Recognition of an XRE-type helix-turn-helix protein by a nanobody

The target was a predicted DNA-binding protein from Alphaproteobacteria that contains an XRE-type helix-turn-helix domain.

Target sequence, possibly one domain of the protein: MVETESVSYTNDTAFHALGLEDADEMVVRADLMRAIGQIIATRGLTQSQAGALMGLDQPRVSDLVQGRISRFSTDRLLRALRDLGQDVNIRVTPAAGQEKGTIRVAS

The site was a largely helical surface, with hydrophobic side chains bordered by arginines and a short loop. The binder was a nanobody, numbered here sequentially rather than by an antibody scheme.

Starting sequence: QVQLQESGGGLVQAGGSLRLSCAASGSISDILFMGWYRQAPGKQRELVAVIYEKFYYDADSVKGRFTISRDNAKNTVYLQMDSLRPEDTAVYYCNAADRYRYRSSYWGQGTQVTVSS

The predicted pose of the binder on its target:
Amino acid sequence: MVETESVSYTNDTAFHALGLEDADEMVVRADLMRAIGQIIATRGLTQSQAGALMGLDQPRVSDLVQGRISRFSTDRLLRALRDLGQDVNIRVTPAAGQEKGTIRVAS
Amino acid sequence: QVQLQESGGGLVQAGGSLRLSCAASGSISDILFMGWYRQAPGKQRELVAVIYEKFYYDADSVKGRFTISRDNAKNTVYLQMDSLRPEDTAVYYCNAADRYRYRSSYWGQGTQVTVSS
């Protein structure tokens, strides 16, 4: 009998294989996409109207609203927020405990 | 401890479809990510797709053919595999992971998918 050995992967290792640095990057992209989607909804914009503001065609806006992270870089999402009239502020502080820091979107 | 149970694997002809399911049970409150990995004979395990809430990332090799989805009420992740190719032949593993505890994750036992030409 041959057993397939169970392999423990870190979330960071799995995301690195996809070209993501760690789980933080996926969550950051998701949080930025959620923020964009909330702004679109609050302003009552159609996907076409939102696309015109962000420089995206309607299929790309649909991907954004549906949560397809692979279609968007963090840089593009930050620019999209600016295009929707948001100020984006980045604050860097020392990590607690001297270990590798984390990257998060503040609420 | 989290237990993962895969189902839906099997033998299918090229061009066909399969739907994999993976149900999570146990101490699941801290699970943020669920995903599918695959390992072909003689190759390293590779990520196929991962999902967090509604947000998902799929590997280039399966874009347009595989769709990951998640039913949060059932703590179940699905992989709809369409337009299957012989190159998709592998053992498919379900994975669940916690963002804050990224040094450990949970794996299913795997389900064999075999695509014949």

CDR2 supplied most of the starting interface. Binder F55 lay against target A30, M33, R34, G67 and I69, while binder Y56 formed backbone hydrogen bonds with target G67 and I69. Binder E53 and D58 made salt bridges to target R34 and R68, respectively. From CDR1, F33 covered target F15, A23, M26 and V27. All structures and binding effects described here came from computation, not from experiment.

Trial 1. The mutation E to R at position 53 ranked worse than the starting design, which remained the parent sequence (the best design so far). The salt bridge to target R34 gave way to two neighbouring positive charges, a plausible source of the penalty. The binder also shifted, its Y52 gaining a hydrogen bond to target D31 and its R99 leaving target V27.

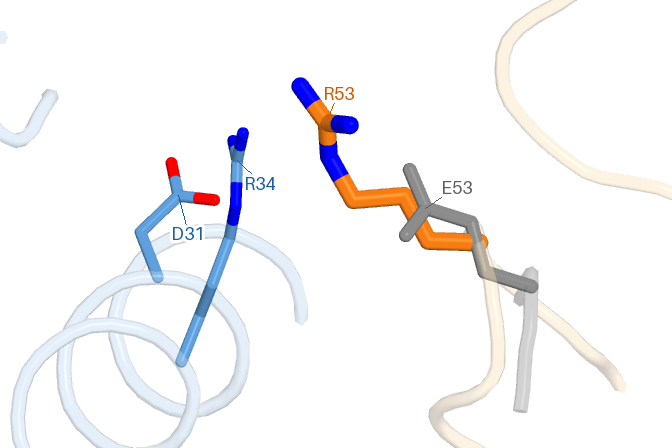
E to R at position 53 near target D31 and R34, with the old side chain gray, the new one orange and target residues blue. These views use one predicted model apiece and draw its polar contacts as dashes; only those that persist from model to model count as bonds in the text.

Trial 2. With F to D at position 55, predicted affinity decreased sharply. The phenyl ring had occupied a mostly nonpolar patch around target A30, M33 and I69, where a small carboxylate would probably be costly to bury. The variant could not be placed reliably on the target.

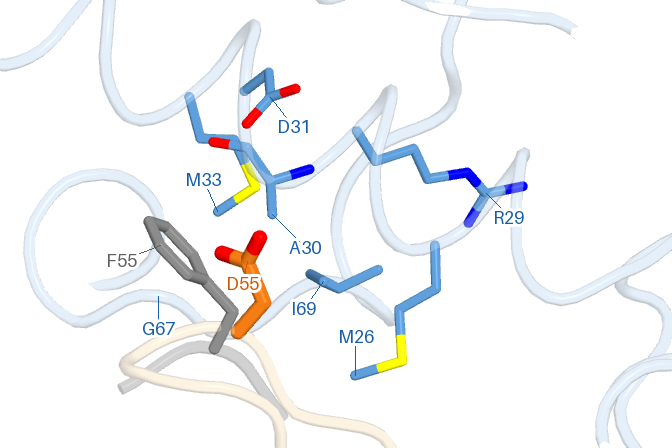
F to D at position 55, overlaid on the parent pose near target A30, M33 and I69.

Trial 3. F to R at position 55 ranked far worse and gave no dependable model of the complex. Since neither charge could replace the ring, the patch around target M33 and I69 appeared to need a hydrophobic partner.

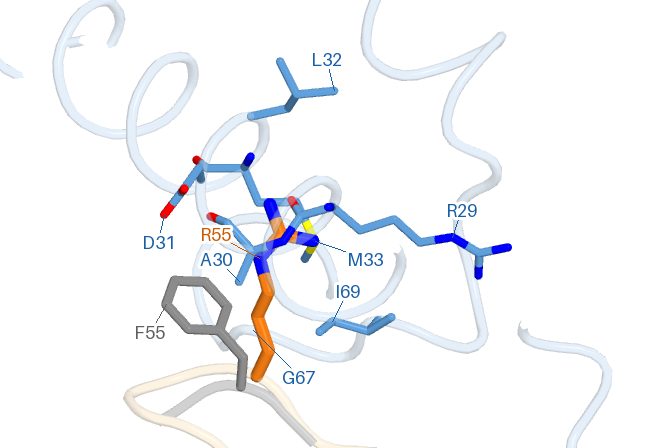
F to R at position 55, overlaid on the parent pose beside target A30, M33 and G67.

Trial 4. Combining Y to T at position 56 with D to Y at position 58 greatly decreased predicted affinity. Binder Y56 had rested on target G67 and R68, while binder D58 had paired with that arginine and hydrogen-bonded to target S70. Removing both partners of R68 may have loosened the hold on the loop, but the new pose was uncertain and the two effects could not be separated.

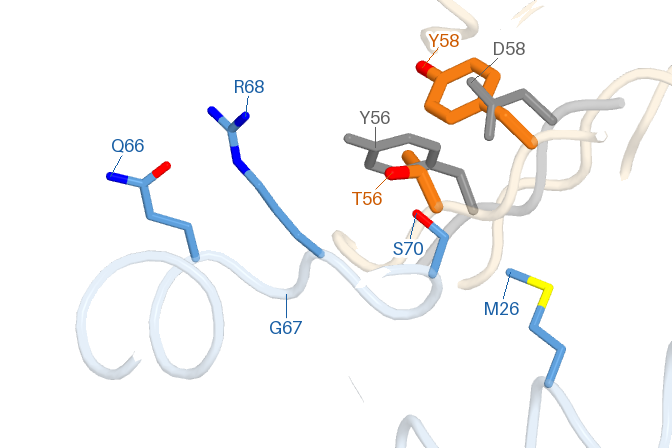
Y to T at position 56 and D to Y at position 58, with target G67, R68 and S70.

Trial 5. A variant carrying F to Y at position 55 and Y to M at position 56 ranked worse. Binder Y55 kept the old ring's contacts except target M33, and binder M56 kept the backbone hydrogen bonds but not the packing against target G67 and R68. In the shifted pose, binder K63 reached target R71, whereas binder F33, Y57 and D58 lost interactions with target F15, L20 and R68, respectively. Either mutation could have contributed.

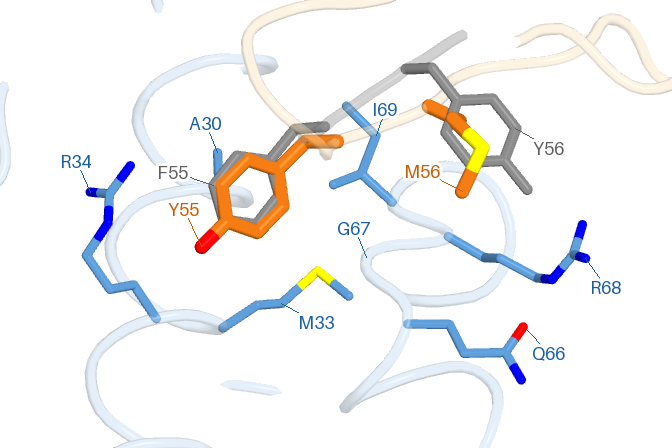
F to Y at position 55 and Y to M at position 56, with target M33, G67 and R68.

Trial 6. When F to Y at position 55 was paired with Y to I at position 56, predicted affinity decreased steeply. No trustworthy pose emerged to show what became of the contacts around target G67 and I69. The variant differed from the previous one only at position 56, suggesting that β-branched isoleucine suited the loop less than flexible methionine did.

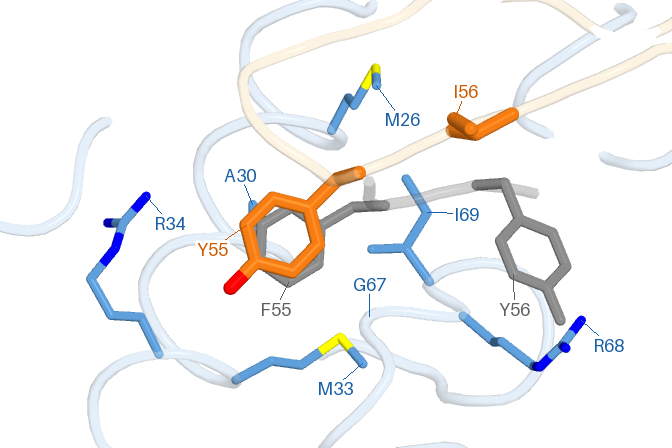
F to Y at position 55 and Y to I at position 56, with target A30, G67 and I69.

Trial 7. On its own, Y to L at position 56 ranked worse. Leucine preserved the backbone hydrogen bonds but lost tyrosine's packing against target G67 and R68. As the binder moved, its D58 lost the salt bridge to target R68, and its F55 and Y57 parted from target M33 and L20. The tyrosine side chain thus seemed to help seat its CDR2 neighbours.

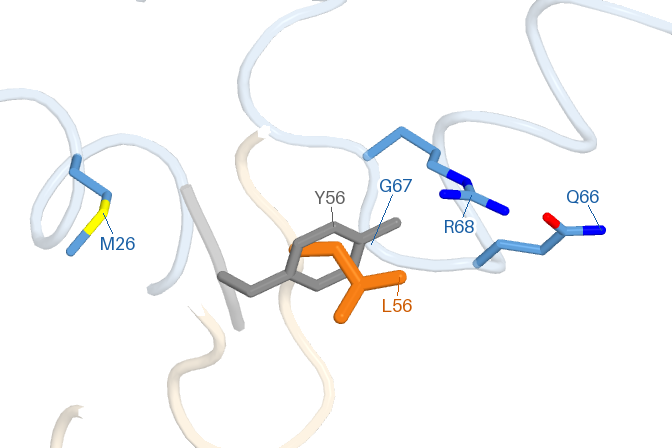
Y to L at position 56, beside target Q66, G67 and R68.

Trial 8. E to R at position 53 together with Y to V at position 57 increased predicted affinity, and both entered the parent sequence. Binder Y57 had touched target L18, L20, I69 and S70 and hydrogen-bonded to the L18 backbone; the smaller valine met target L18, M26 and I69. The pose adjusted, bringing binder L47 onto target F15, binder A59 onto target A17, and binder Y52 into a hydrogen bond with target D31. Binder R53 lay against target R34 despite their like charges, while binder D58 lost its salt bridge and R99 its contact with target V27. Because R53 alone had ranked worse, the gain probably came from valine allowing a better hydrophobic fit, either by itself or in concert with the arginine.

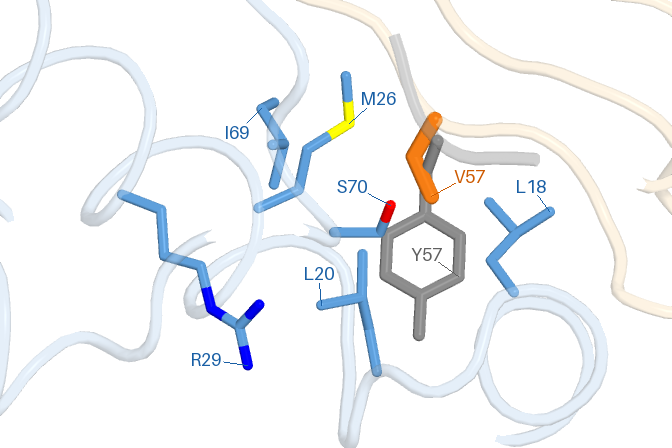
Y to V at position 57, among target L18, L20, M26 and I69.

Trial 9. Y to F at position 102 left predicted affinity essentially unchanged and was not retained. This CDR3 residue only grazed the target, at V7 and K100 as tyrosine and at N11 as phenylalanine, so its hydroxyl apparently mattered little. Binder F33 lost contact with target F15 and binder D60 lost a backbone hydrogen bond to target A17, while binder R101 moved away from the like charge of target K100.

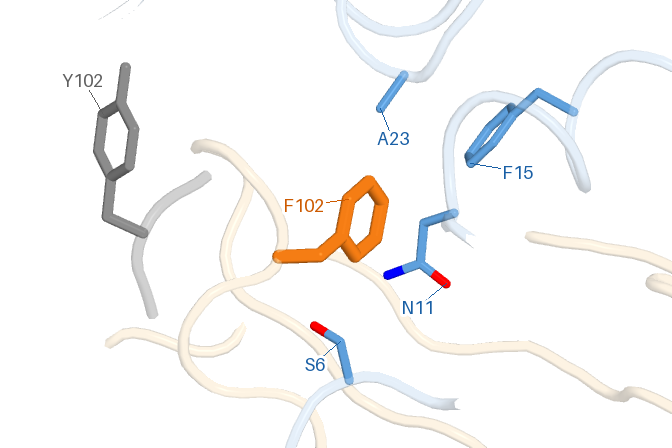
Y to F at position 102 near target S6 and N11, with the parent overlaid on the new pose.

Trial 10. S to G at position 104 ranked better and was carried forward. The CDR3 serine had made no persistent target contact, and glycine merely brushed target S6, while binder D60 lost its backbone hydrogen bond to target A17. These contacts did not explain the gain, although glycine may have eased the conformation of CDR3.

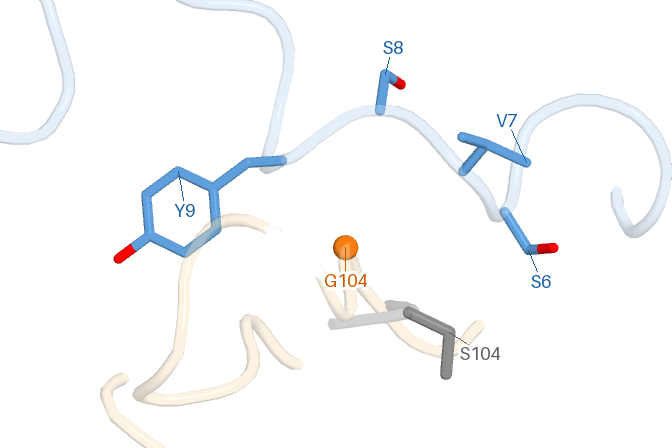
S to G at position 104, near target S6, V7, S8 and Y9.

Trial 11. Predicted affinity decreased markedly with Y to Q at position 56. In the current parent sequence, the tyrosine hydrogen-bonded to target R68 in addition to its packing and backbone pairing. Glutamine can form hydrogen bonds but lacks a broad ring, which may be why no reliable pose was found.

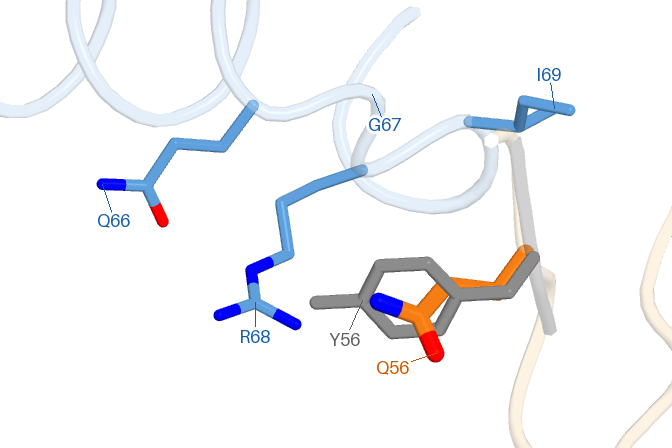
Y to Q at position 56, alongside target G67, R68 and I69.

Trial 12. The pair R to H at position 53 and A to Q at position 59 ranked far worse. Binder R53 had leaned on target R34, whereas histidine found no lasting partner. Binder A59 had fitted against target A17, whereas glutamine only skimmed A17 and L18. Binder V50 also withdrew from target F15 and L18. Poorer hydrophobic packing was a likely cause, but it could not be assigned to either mutation.

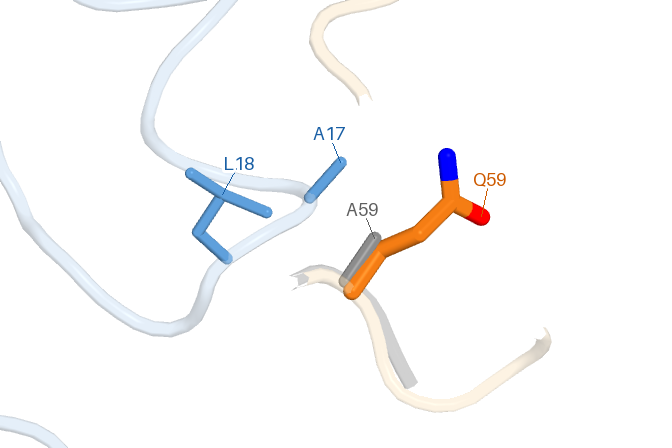
A to Q at position 59, next to target A17 and L18.

Trial 13. F to R at position 55, now made in the updated parent sequence, again caused a large decrease in predicted affinity. The ring had still occupied the patch around target A30, M33 and I69, and with arginine the complex could not be modelled with confidence. The intervening mutations had evidently not made a charge acceptable there.

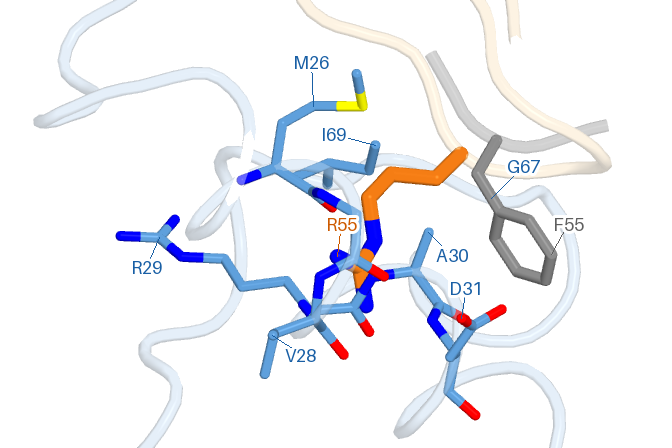
F to R at position 55, overlaid on the parent pose near target A30, G67 and I69.

Trial 14. The variant with Y to H at position 56 ranked far worse. Histidine made only a glancing contact with target I69, losing the backbone pairing, the loop packing and the hydrogen bond to target R68. The displaced binder brought its Y102 onto target A23 and its K63 near the like charge of target R71. A smaller, more polar aromatic ring appeared insufficient.

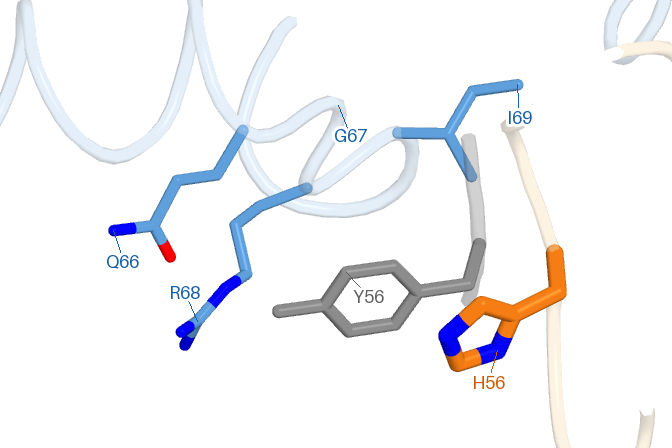
Y to H at position 56, with target Q66, G67, R68 and I69.

Trial 15. V to A at position 50 combined with Y to L at position 56 strongly decreased predicted affinity and left the pose unresolved. Binder V50 had contacted target F15, L18 and M26, which alanine would be expected to reach less well. Leucine at position 56 had already been unfavorable in an earlier parent sequence, so the share due to alanine was unknown.

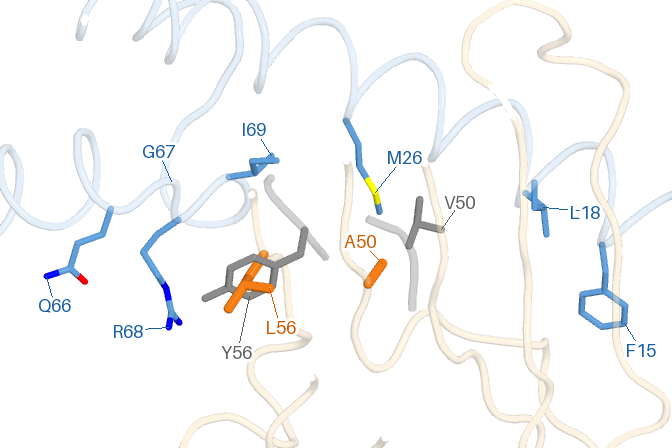
V to A at position 50 and Y to L at position 56, with target F15, L18, M26 and R68.

Trial 16. F to H at position 33 ranked worse. Phenylalanine had spanned target F15, A23, M26 and V27, but histidine kept only M26, presumably being too polar for this surface. In the altered pose, binder R53 gained a salt bridge to target D31 and binder V57 regained contact with target I69. However, binder K54 lost its hydrogen bond to the backbone of target V65, and binder Y56 came away from target G67.

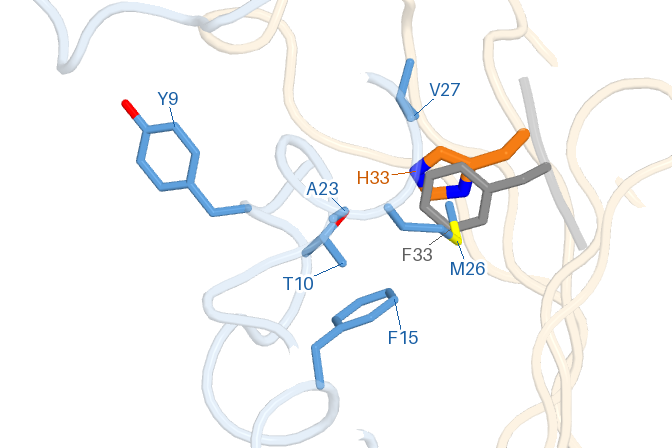
F to H at position 33, facing target F15, A23, M26 and V27.

Trial 17. With Y to M at position 56, predicted affinity decreased greatly, and no credible pose was obtained. Methionine offered neither the flat ring that had lain on target G67 and R68 nor a hydroxyl for hydrogen bonding, suggesting that hydrophobicity alone did not satisfy this loop.

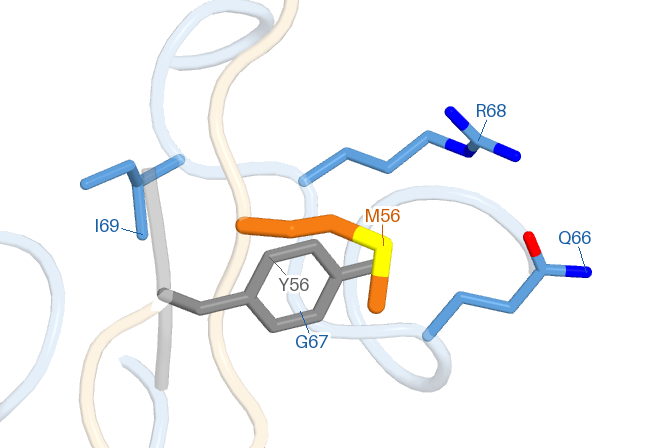
Y to M at position 56, near target G67, R68 and I69.

The best design was the one from trial 10, which ranked far better than the start and had a confidently predicted interface. It carried E to R at position 53, Y to V at position 57 and S to G at position 104.

Final sequence: QVQLQESGGGLVQAGGSLRLSCAASGSISDILFMGWYRQAPGKQRELVAVIYRKFYVDADSVKGRFTISRDNAKNTVYLQMDSLRPEDTAVYYCNAADRYRYRGSYWGQGTQVTVSS

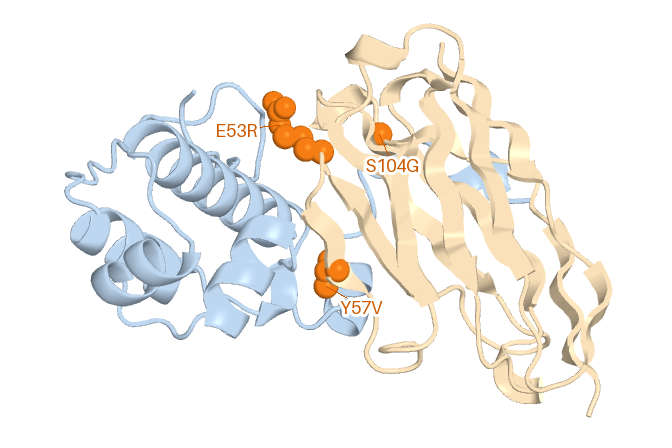
The final complex, with the target pale blue, the binder pale orange and side chains that differ from the start as orange spheres.

The predictions favored an interface carried by aromatic binder residues: F55 on the patch around target A30, M33 and I69, Y56 along target G67 to I69, and F33 across target F15, A23, M26 and V27. Binder L47, V50 and Y52 extended the packing, and binder R45 and R101 formed salt bridges to acidic target residues, although none of these was mutated alone. The predictions also favored a compact valine at position 57 against target L18, in combination with R53, and glycine at position 104, for reasons the contacts did not reveal. They argued against a charge at position 55, histidine at position 33, the pairing of H53 with Q59, and every replacement tried for tyrosine at position 56.